# Reshaping a nanobody against a bacterial DUF3850 domain-containing protein

The target, a bacterial DUF3850 domain-containing protein: MKTHDLKIASQHFAPVYVGVKTAELRKNDRDYQVGDLLKLREFSDGEYTGHFVIREVTHVTDVGFVAEGYVLLSMIPMNLLEAA

The starting nanobody, numbered sequentially along its chain: QVQLVESGGGLVQAGGSLRLSCAASGSISSLYNLGWYRQAPGKERELVAAIIGGSGRTYYADSVKGRFTISRDNAKNTVYLQMNSLKPEDTAVYYCAAGLRSGRFDYWGQGTQVTVSS

In silico complex, binder last:
């Protein structure tokens, strides 16, 4: 399991935070695997804002037929795994 | 520990306006992300509007864009939802929500009923 530290623009951070955006389109330069964590850090106006969310990758879809070298990362909130 | 209390709900005719308020027991400057959700009978709770991130980016559900406006007043420890051009479909219990910069919406109010008559 790896944790990937990623920038996310504010326009995409907001819907991810609230839970309506459940996937990320990324160049697969990080060898994303199911079970990996995404630390999505809000980046705005040339700087990190200090806001972030953690998501767990549940599926990796190869979209190379549309965008070479890209994957679609399906993800869930980390806190769902902590419920007992 | 943060408590959220909604107010401003009520009965209004279609085409009318309401402003919902959400008073926080502590400073809302310590609550980085703010939102309004609603739940109609027999439906799942849905996001209506949010102020998210250090950028203060607003997000609106498609069904309310151009009609509803979320705002915050840190001096008054209050979050607002201005609702214009109300429709019967907007009838629901409206909930204020808050979360920290690295979390999720963990703080919720008890809700206020909004009823829009045709």
């Amino acid at each position: 399991m790896k944790t990937h530290d990623l920038k996310i623009a504010s326009q995409h951070f907001a819907p991810v935070y609230v839970g309506v955006k459940t996937a990320e389109l990324r160049k697969n330069d990080r060898d994303y695997q199911v079970g990996d964590l995404l630390k999505l850090r809000e980046f705005s106006d040339g700087e990190y804002t200090g806001h972030f969310v953690i998501r767990e990758v549940t599926h990796v879809t190869d979209v190379g037929f549309v965008a070479e070298g890209y994957v679609l990362l399906s993800m869930i909130p980390m806190n769902l795994l902590e419920a007992a | 520990q943060v408590q959220l209390v909604e107010s401003g709900g009520g009965l209004v005719q279609a085409g009318g306006s309401l402003r919902l308020s959400c008073a926080a027991s502590g400073s809302i400057s310590s609550l980085y992300n703010l939102g309004w959700y609603r739940q109609a009978p027999g439906k799942e709770r849905e996001l209506v509007a949010a102020i998210i991130g250090g950028s203060g980016r607003t997000y609106y559900a498609d069904s309310v864009k151009g009609r509803f406006t979320i705002s915050r007043d840190n001096a008054k420890n209050t979050v607002y939802l201005q609702m214009n051009s109300l429709k019967p479909e907007d009838t629901a219990v409206y909930y204020c929500a808050a979360g920290l910069r690295s979390g999720r919406f963990d703080y919720w109010g008890q809700g206020t009923q909004v009823t829009v008559s045709s």

Every structure and outcome here is a computed prediction, and none was measured in a lab.

## CDR3 and CDR2 against the target

Does the nanobody mutant Leu100Tyr/Arg101Thr move binding up, down or not at all? Down, and sharply, by prediction. In the starting design, these CDR3 residues lean on their backbones: Leu100 hydrogen-bonds to the target's Tyr17, and Arg101 to the backbone of its Phe52, while also lying against its Gly50 and His51. The mutant has no reliable placement, so neither swap can be singled out. The starting design remains the baseline.

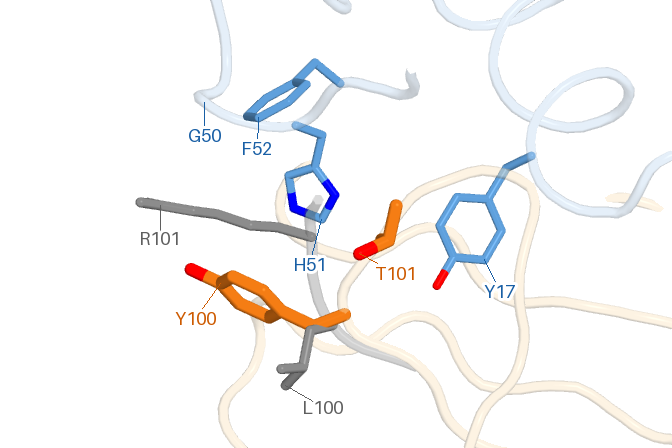
Leu100Tyr/Arg101Thr laid onto the earlier pose, with old side chains gray, new ones orange, and target Tyr17, Gly50, His51 and Phe52 blue. These views use one predicted model apiece and draw its polar contacts as dashes; the text goes by what most predictions agree on, which may be fewer bonds.

How would you describe the impact of Leu31Ser/Arg57Tyr? Strongly positive, the prediction says. In CDR2, Arg57 rests on the target's Ser10 and Gln11; Tyr57 keeps both and adds Ala14, perhaps because a flat ring covers this helix better than a flexible, charged chain. In CDR1, Leu31 has no lasting contact, and Ser31 only grazes target His51.

Elsewhere, the nanobody gains hydrogen bonds from Ser30's backbone to target His51 and from framework Tyr37 to target Val18's backbone, though Asn33 loses its bond to target Tyr17 and Ile52 leaves target Tyr17 and Val18. Both swaps enter the baseline.

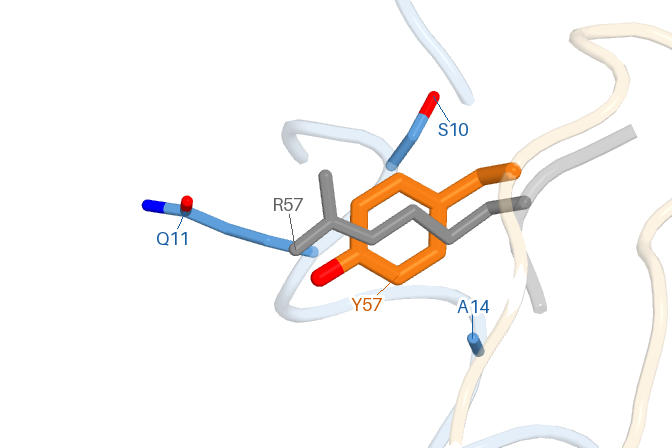
Arg57Tyr beside target Ser10, Gln11 and Ala14.

If Gly53Tyr/Gly54Gln were made, would the nanobody lose its grip? Yes, the modelled grip loosens greatly. In the baseline's CDR2, Gly53 brushes the target's His51 and Gly54 hydrogen-bonds to it through the backbone. No convincing complex emerges with the larger residues. Glycine permits tight turns and close approaches, and this loop may need both.

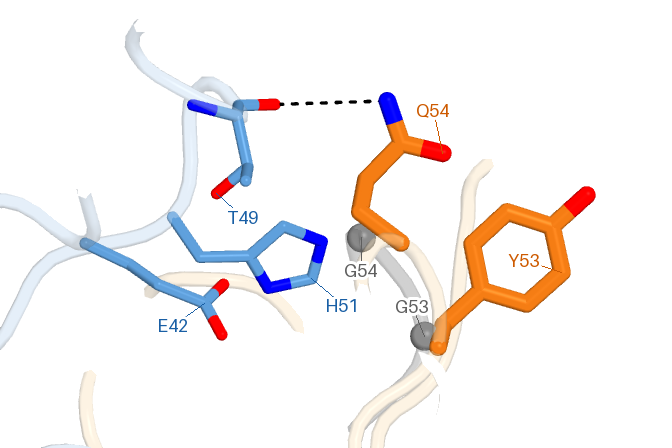
Gly53Tyr/Gly54Gln near target Glu42, Thr49 and His51.

Does Tyr59Val/Gly99Phe lose affinity for the target? Yes, much of the predicted affinity is lost. Tyr59 in CDR2 spreads over the target's nonpolar Ala14, Pro15, Val18 and Val20, while Gly99 in CDR3 makes a backbone hydrogen bond to its Tyr17. The mutant finds no dependable pose. Valine may be too short to span that patch, or phenylalanine too bulky beside target Tyr17.

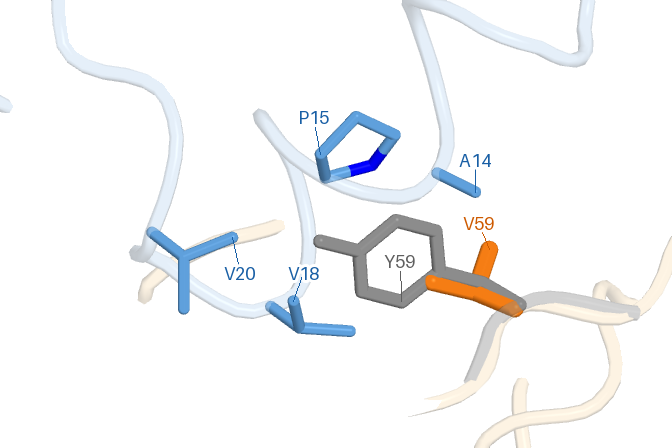
Tyr59Val laid onto the earlier pose, with target Ala14, Pro15, Val18 and Val20.

## The loops around target Tyr17 and His51

Is it true that Leu100Arg/Arg104Tyr leaves binding unaffected? Yes, predicted binding is essentially unchanged. Arg100 keeps the backbone hydrogen bond that leucine makes to the target's Tyr17, an interaction that needs no particular side chain. Further along CDR3, Arg104 skims target Tyr17 and Asn79, and Tyr104 settles against Asn79 with no evident benefit. Neither swap is carried forward.

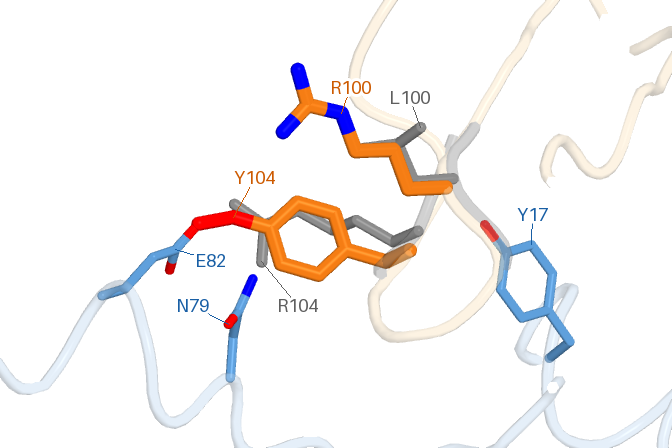
Leu100Arg/Arg104Tyr with target Tyr17, Asn79 and Glu82.

Up, down or flat: where does Ser55Tyr/Leu100Ile take binding? Far down, as computed. The small hydroxyl of Ser55 in CDR2 hydrogen-bonds to the target's Ser10 and Glu42. The mutant docks differently, with Tyr55 against target Phe13, Tyr17 and His51, and Ile100 lacking leucine's backbone bond or any other lasting contact. The ring may not fit serine's polar niche, though isoleucine could share the blame.

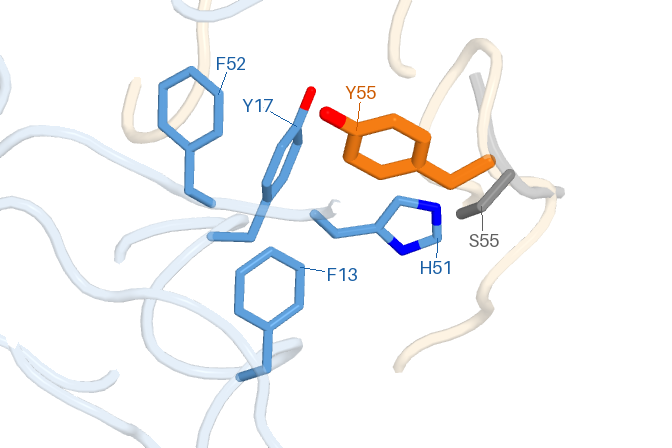
Ser55Tyr with target Phe13, Tyr17, His51 and Phe52, the old binder laid onto the new pose.

What impact does Asn33Val/Gly53Tyr have? A very negative one, most likely. In the baseline, Asn33 of CDR1 lies against the target's Tyr17 and hydrogen-bonds to its His51, which Gly53 lightly touches. The mutant cannot be placed with confidence. Valine has no side-chain group to make that bond, and tyrosine may crowd the same neighborhood.

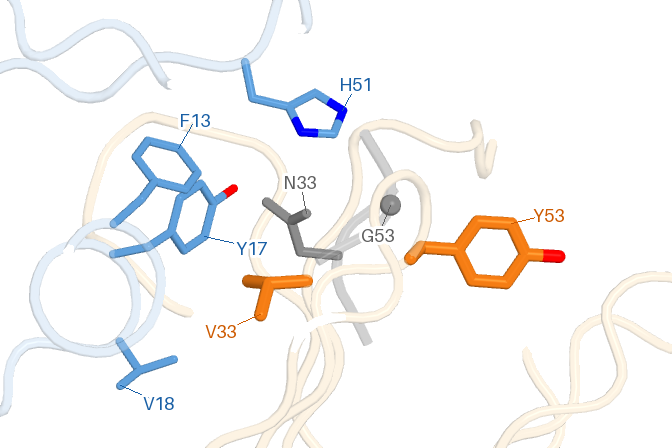
Asn33Val/Gly53Tyr near target Phe13, Tyr17, Val18 and His51.

Would Gly53Ser/Gly54Ile loosen the nanobody's hold? Yes, it is expected to loosen considerably. Ser53 grazes the target's His51 just as glycine does, but Ile54 trades the backbone hydrogen bond to His51 for packing against target Thr49 and His51. The bonds from Ser30 to target His51 and from Ser55 to target Ser10 also vanish, as does Tyr59's contact with target Ala14. Added bulk in this turn seems to unsettle its neighbors.

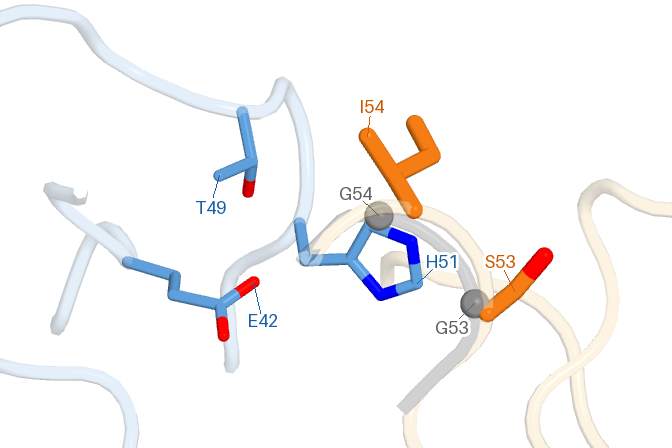
Gly53Ser/Gly54Ile beside target Glu42, Thr49 and His51.

## Position 57 and the flank of CDR3

Does Tyr57Ser/Arg104Leu cost affinity? Yes, the predicted loss is large. Ser57 holds none of tyrosine's contacts with the target's Ser10, Gln11 and Ala14, and Leu104 gives up arginine's faint touch on its Tyr17 and Asn79. The nanobody shifts: Asn33 hydrogen-bonds to target Tyr17 instead of His51, and Ser30 and Tyr37 lose their bonds. New contacts from Ile52 and Ser55 apparently fail to compensate.

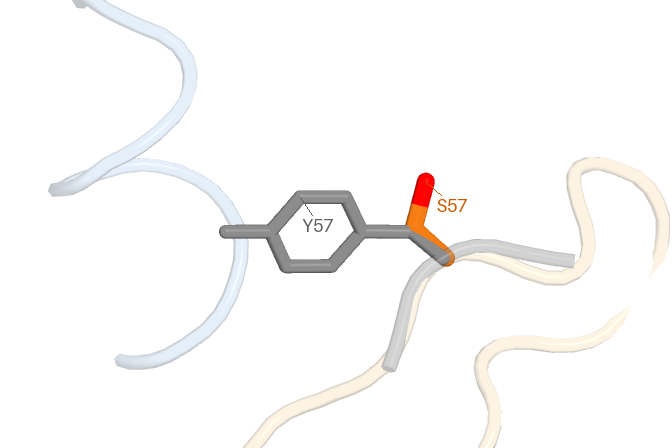
Tyr57Ser, the old binder laid onto the new pose, with no target residue close enough to draw.

Would Tyr57Ser/Gly103Ala leave binding as it is? No, modelled binding drops. This time Ser57 touches the target's Ser10 and hydrogen-bonds to its backbone, but misses Gln11 and Ala14. In CDR3, Ala103 makes a backbone bond to target Tyr17, where glycine merely skims target Tyr17 and Val53. Ile52 and Arg101 gain contacts, yet Tyr37, Ser55 and Tyr59 each lose one. Both Ser57 mutants lose Tyr37's bond, suggesting that the ring helps seat the whole nanobody.

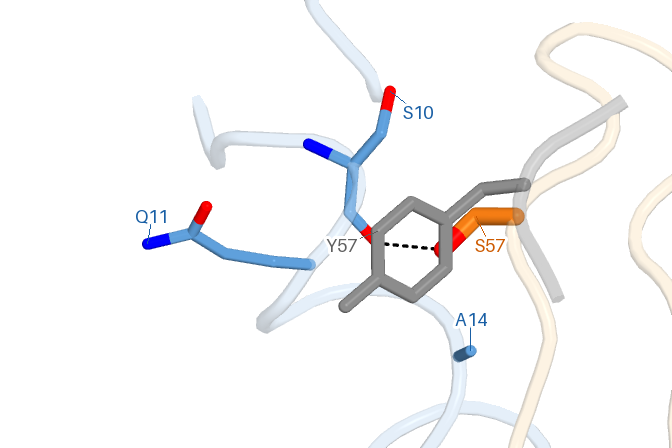
Tyr57Ser beside target Ser10, Gln11 and Ala14.

Does Leu100Asn/Arg104Lys send binding up, down or nowhere? Nowhere: the prediction is flat. Asn100 preserves the backbone hydrogen bond to the target's Tyr17. Lys104 replaces arginine's glancing contacts with its own backbone bond to that tyrosine and a salt bridge to target Glu82. The contacts do not explain the lack of gain, although exposed salt bridges often add little because water competes for both charges. The baseline stays.

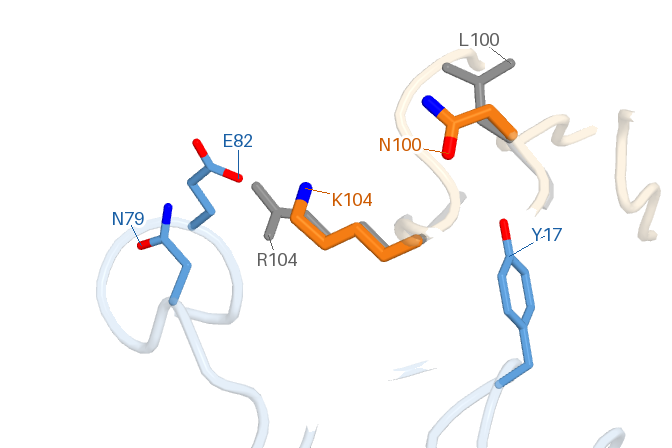
Leu100Asn/Arg104Lys with target Tyr17, Asn79 and Glu82.

How does Gly103Leu/Phe105Ile bear on binding? Very negatively, in the prediction. Gly103 sits just within reach of the target's Tyr17 and Val53, and the ring of Phe105, also in CDR3, rests on its Tyr17 and Val18. No trustworthy pose results. Leucine may need more room than exists, while isoleucine, though hydrophobic, lacks the ring's broad face.

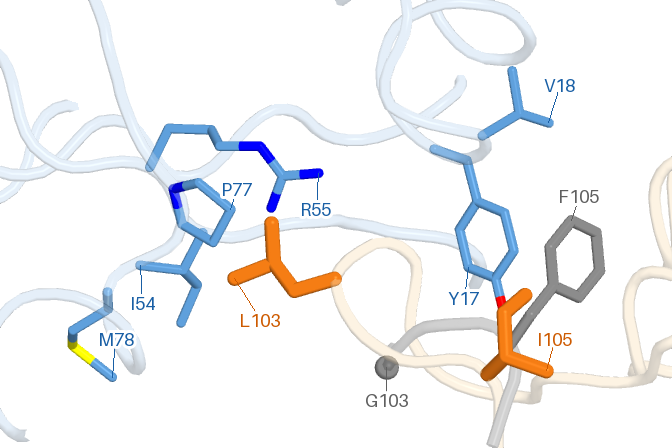
Gly103Leu/Phe105Ile laid onto the earlier pose, with target residues including Tyr17, Val18, Pro77 and Met78.

If Asn33Val/Arg104Ile were made, would the grip slacken? Yes, the computed grip is far weaker, with no settled binding position. The swaps remove Asn33's side chain, which links the target's Tyr17 and His51, and Arg104's, which is only marginally engaged. Since mutants with tyrosine or lysine at 104 hold level, valine is the likelier culprit, though it is not tested alone.

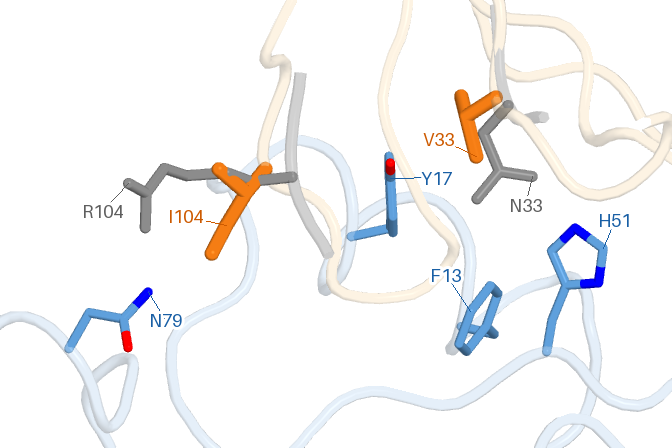
Asn33Val/Arg104Ile laid onto the earlier pose, with target Phe13, Tyr17, His51 and Asn79.

Does Ile52Thr/Tyr57Met give up affinity? Yes, a great deal of predicted affinity. In the baseline's CDR2, Ile52 nestles against the target's Phe13, Ala14 and His51, with Tyr57 over its Ser10, Gln11 and Ala14. The mutant adopts another pose, with Thr52 on target Tyr17 and Met57 on target Phe13, Ala14 and Tyr17. A more polar residue at 52 and a flexible one at 57 may no longer fix CDR2 on the helix.

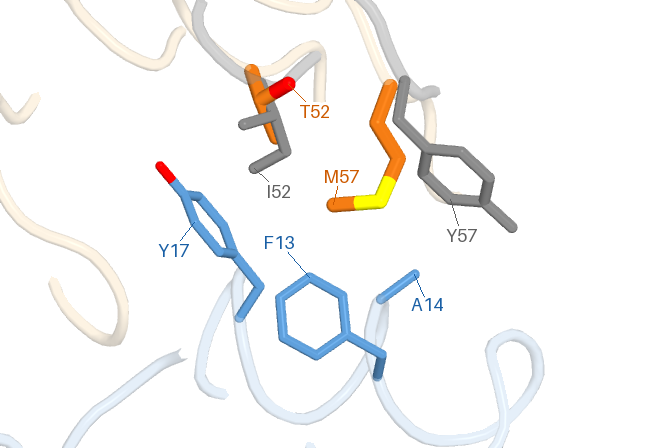
Ile52Thr/Tyr57Met with target Phe13, Ala14 and Tyr17, the old binder laid onto the new pose.

## Around target His51 and Phe52

Is it true that Ser31Lys/Arg101Tyr makes no difference? No, predicted binding rises. Lys31, like serine, only brushes the target's His51. Tyr101 keeps arginine's contact with His51 and its backbone-to-backbone hydrogen bond with target Phe52, and now also packs against Phe52. An aromatic ring beside two others is a plausible source of the gain, although lysine may contribute. Both swaps join the baseline.

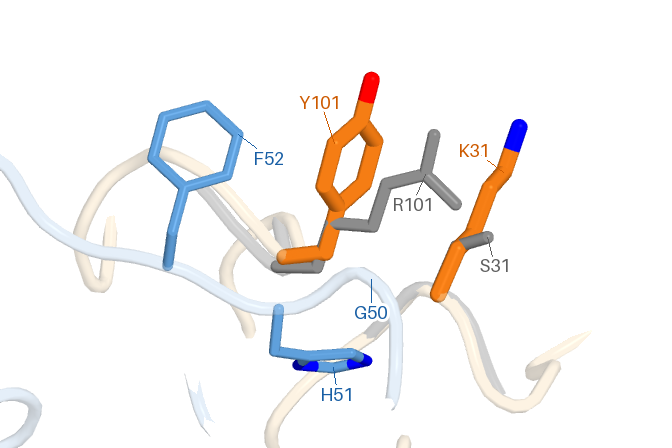
Ser31Lys/Arg101Tyr near target Gly50, His51 and Phe52.

Up, down or flat for Asn33Val/Ser55Thr? Steeply down, by prediction, with no credible pose. Valine again cannot reproduce Asn33's hydrogen bond to the target's His51. Threonine retains the hydroxyl that Ser55 offers to target Ser10 and Glu42, but adds a methyl group. Because the other Val33 mutants fare just as badly, this says little about threonine itself.

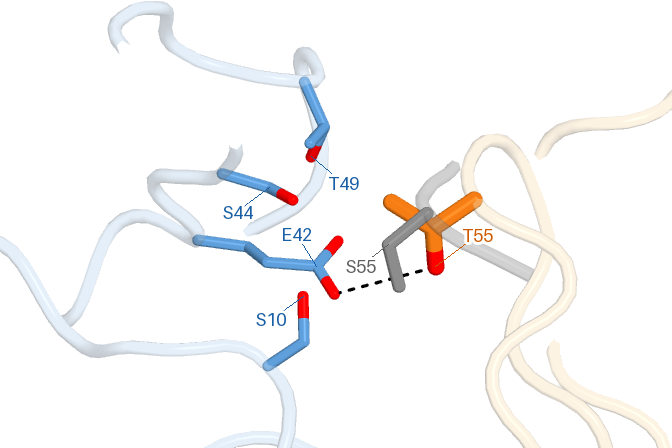
Ser55Thr near target Ser10, Glu42, Ser44 and Thr49.

How would you describe the effect of Asn33Asp/Gly54Asn? Strongly negative, most likely. Both original residues hydrogen-bond to the target's His51, Asn33 by its side chain and Gly54 by its backbone, and the mutant yields no reliable complex. Aspartate keeps asparagine's shape but swaps a hydrogen-bond donor for a charge that may be costly to bury. Asparagine at 54 may also crowd the turn.

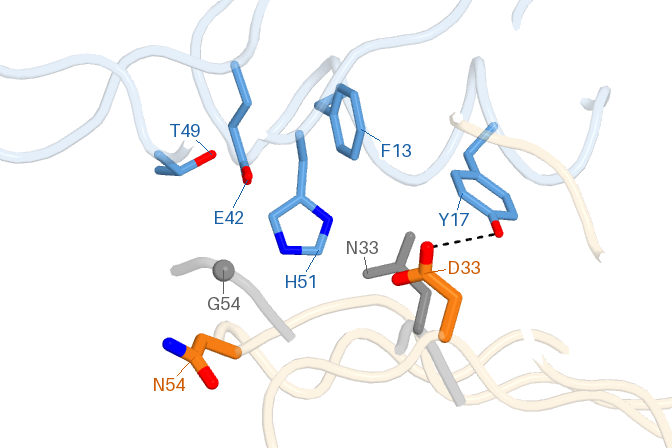
Asn33Asp/Gly54Asn with target Phe13, Tyr17, Glu42, Thr49 and His51.

Would Gly53Tyr/Phe105Met lose its hold on the target? Yes, the modelled hold weakens drastically, and the placement becomes uncertain. Gly53 lies just beside the target's His51, and Phe105 covers its Tyr17 and Val18. Methionine may cover them less well than a ring, but every Tyr53 mutant loses its pose, so crowding there could be enough.

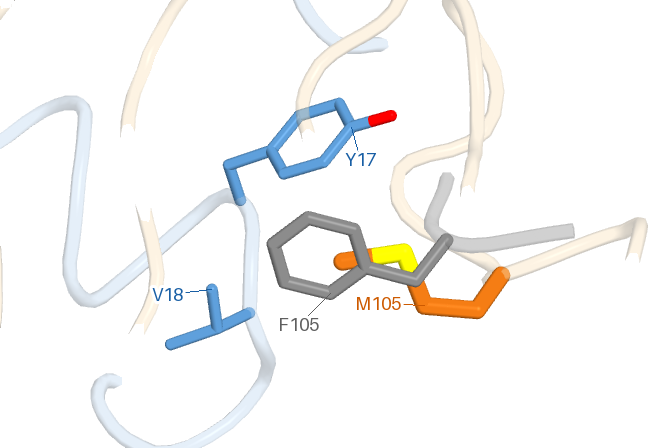
Phe105Met beside target Tyr17 and Val18.

Does Ser30Gln/Tyr101Leu lose affinity? Yes, predicted affinity falls. Gln30 in CDR1 keeps serine's backbone hydrogen bond to the target's His51. Leu101 still touches His51 but loses both the packing and the backbone bond with target Phe52, and Gly99's bond to target Tyr17 disappears too. This suggests that hydrophobicity alone is not enough at 101, and that the ring helps hold CDR3 against the strand. The baseline stands.

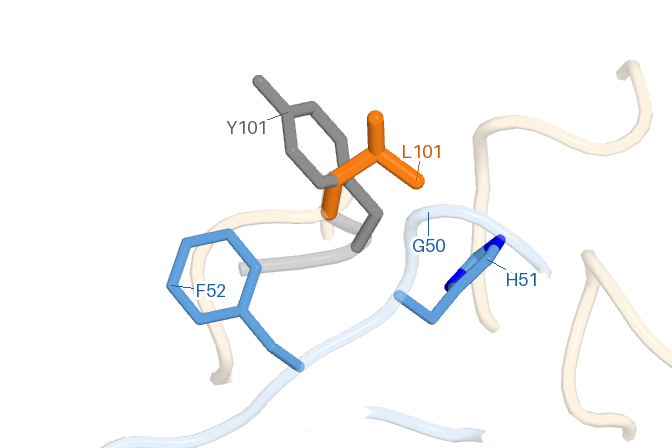
Tyr101Leu near target Gly50, His51 and Phe52.

## The whole interface

Which design comes out best? The one carrying Leu31Lys/Arg57Tyr/Arg101Tyr, which is predicted to bind far better than the start, with a confidently modelled interface.

Its sequence: QVQLVESGGGLVQAGGSLRLSCAASGSISSKYNLGWYRQAPGKERELVAAIIGGSGYTYYADSVKGRFTISRDNAKNTVYLQMNSLKPEDTAVYYCAAGLYSGRFDYWGQGTQVTVSS

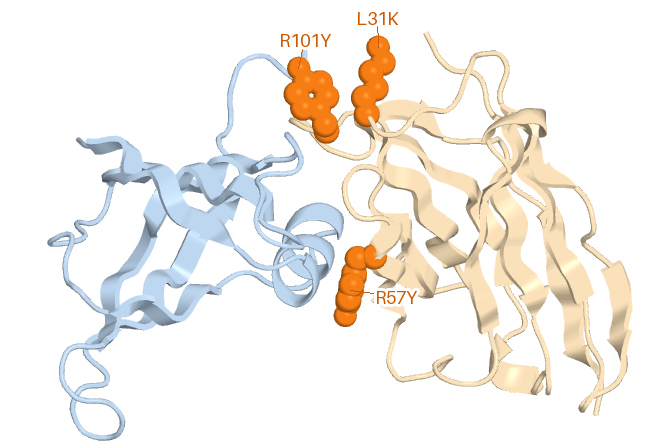
The final complex, target pale blue and nanobody pale orange, with side chains that differ from the start as orange spheres.

## What this target wants from a binder

The predictions favor broad, mostly aromatic side chains over the target's helix: Tyr57 on Ser10, Gln11 and Ala14; Tyr59 on Ala14, Pro15, Val18 and Val20; and Phe105 on Tyr17 and Val18. Nonpolar Ile52 covers target Phe13 and Ala14, and the framework helps, with Leu47 on target Val18 and Val20 and Tyr37 bonded to Val18's backbone. At target His51 and Phe52, they favor another ring, Tyr101, with Ser102 alongside.

Between these patches, they favor small residues: neutral, polar Asn33 for target His51, Ser55 for target Ser10 and Glu42, and glycines at 53, 54 and 99. Nanobody positions 30, 99 and 100 hydrogen-bond through their backbones. Positions 31, 100 and 104 appear to offer some freedom, though the mutants with tyrosine or isoleucine at 100, or leucine or isoleucine at 104, fare badly.

The predictions argue against adding bulk to the CDR2 turn or position 103, replacing Asn33, and trading the rings for smaller or more flexible side chains. Since every swap comes paired with another, these preferences are inferences, firmest where several mutants agree.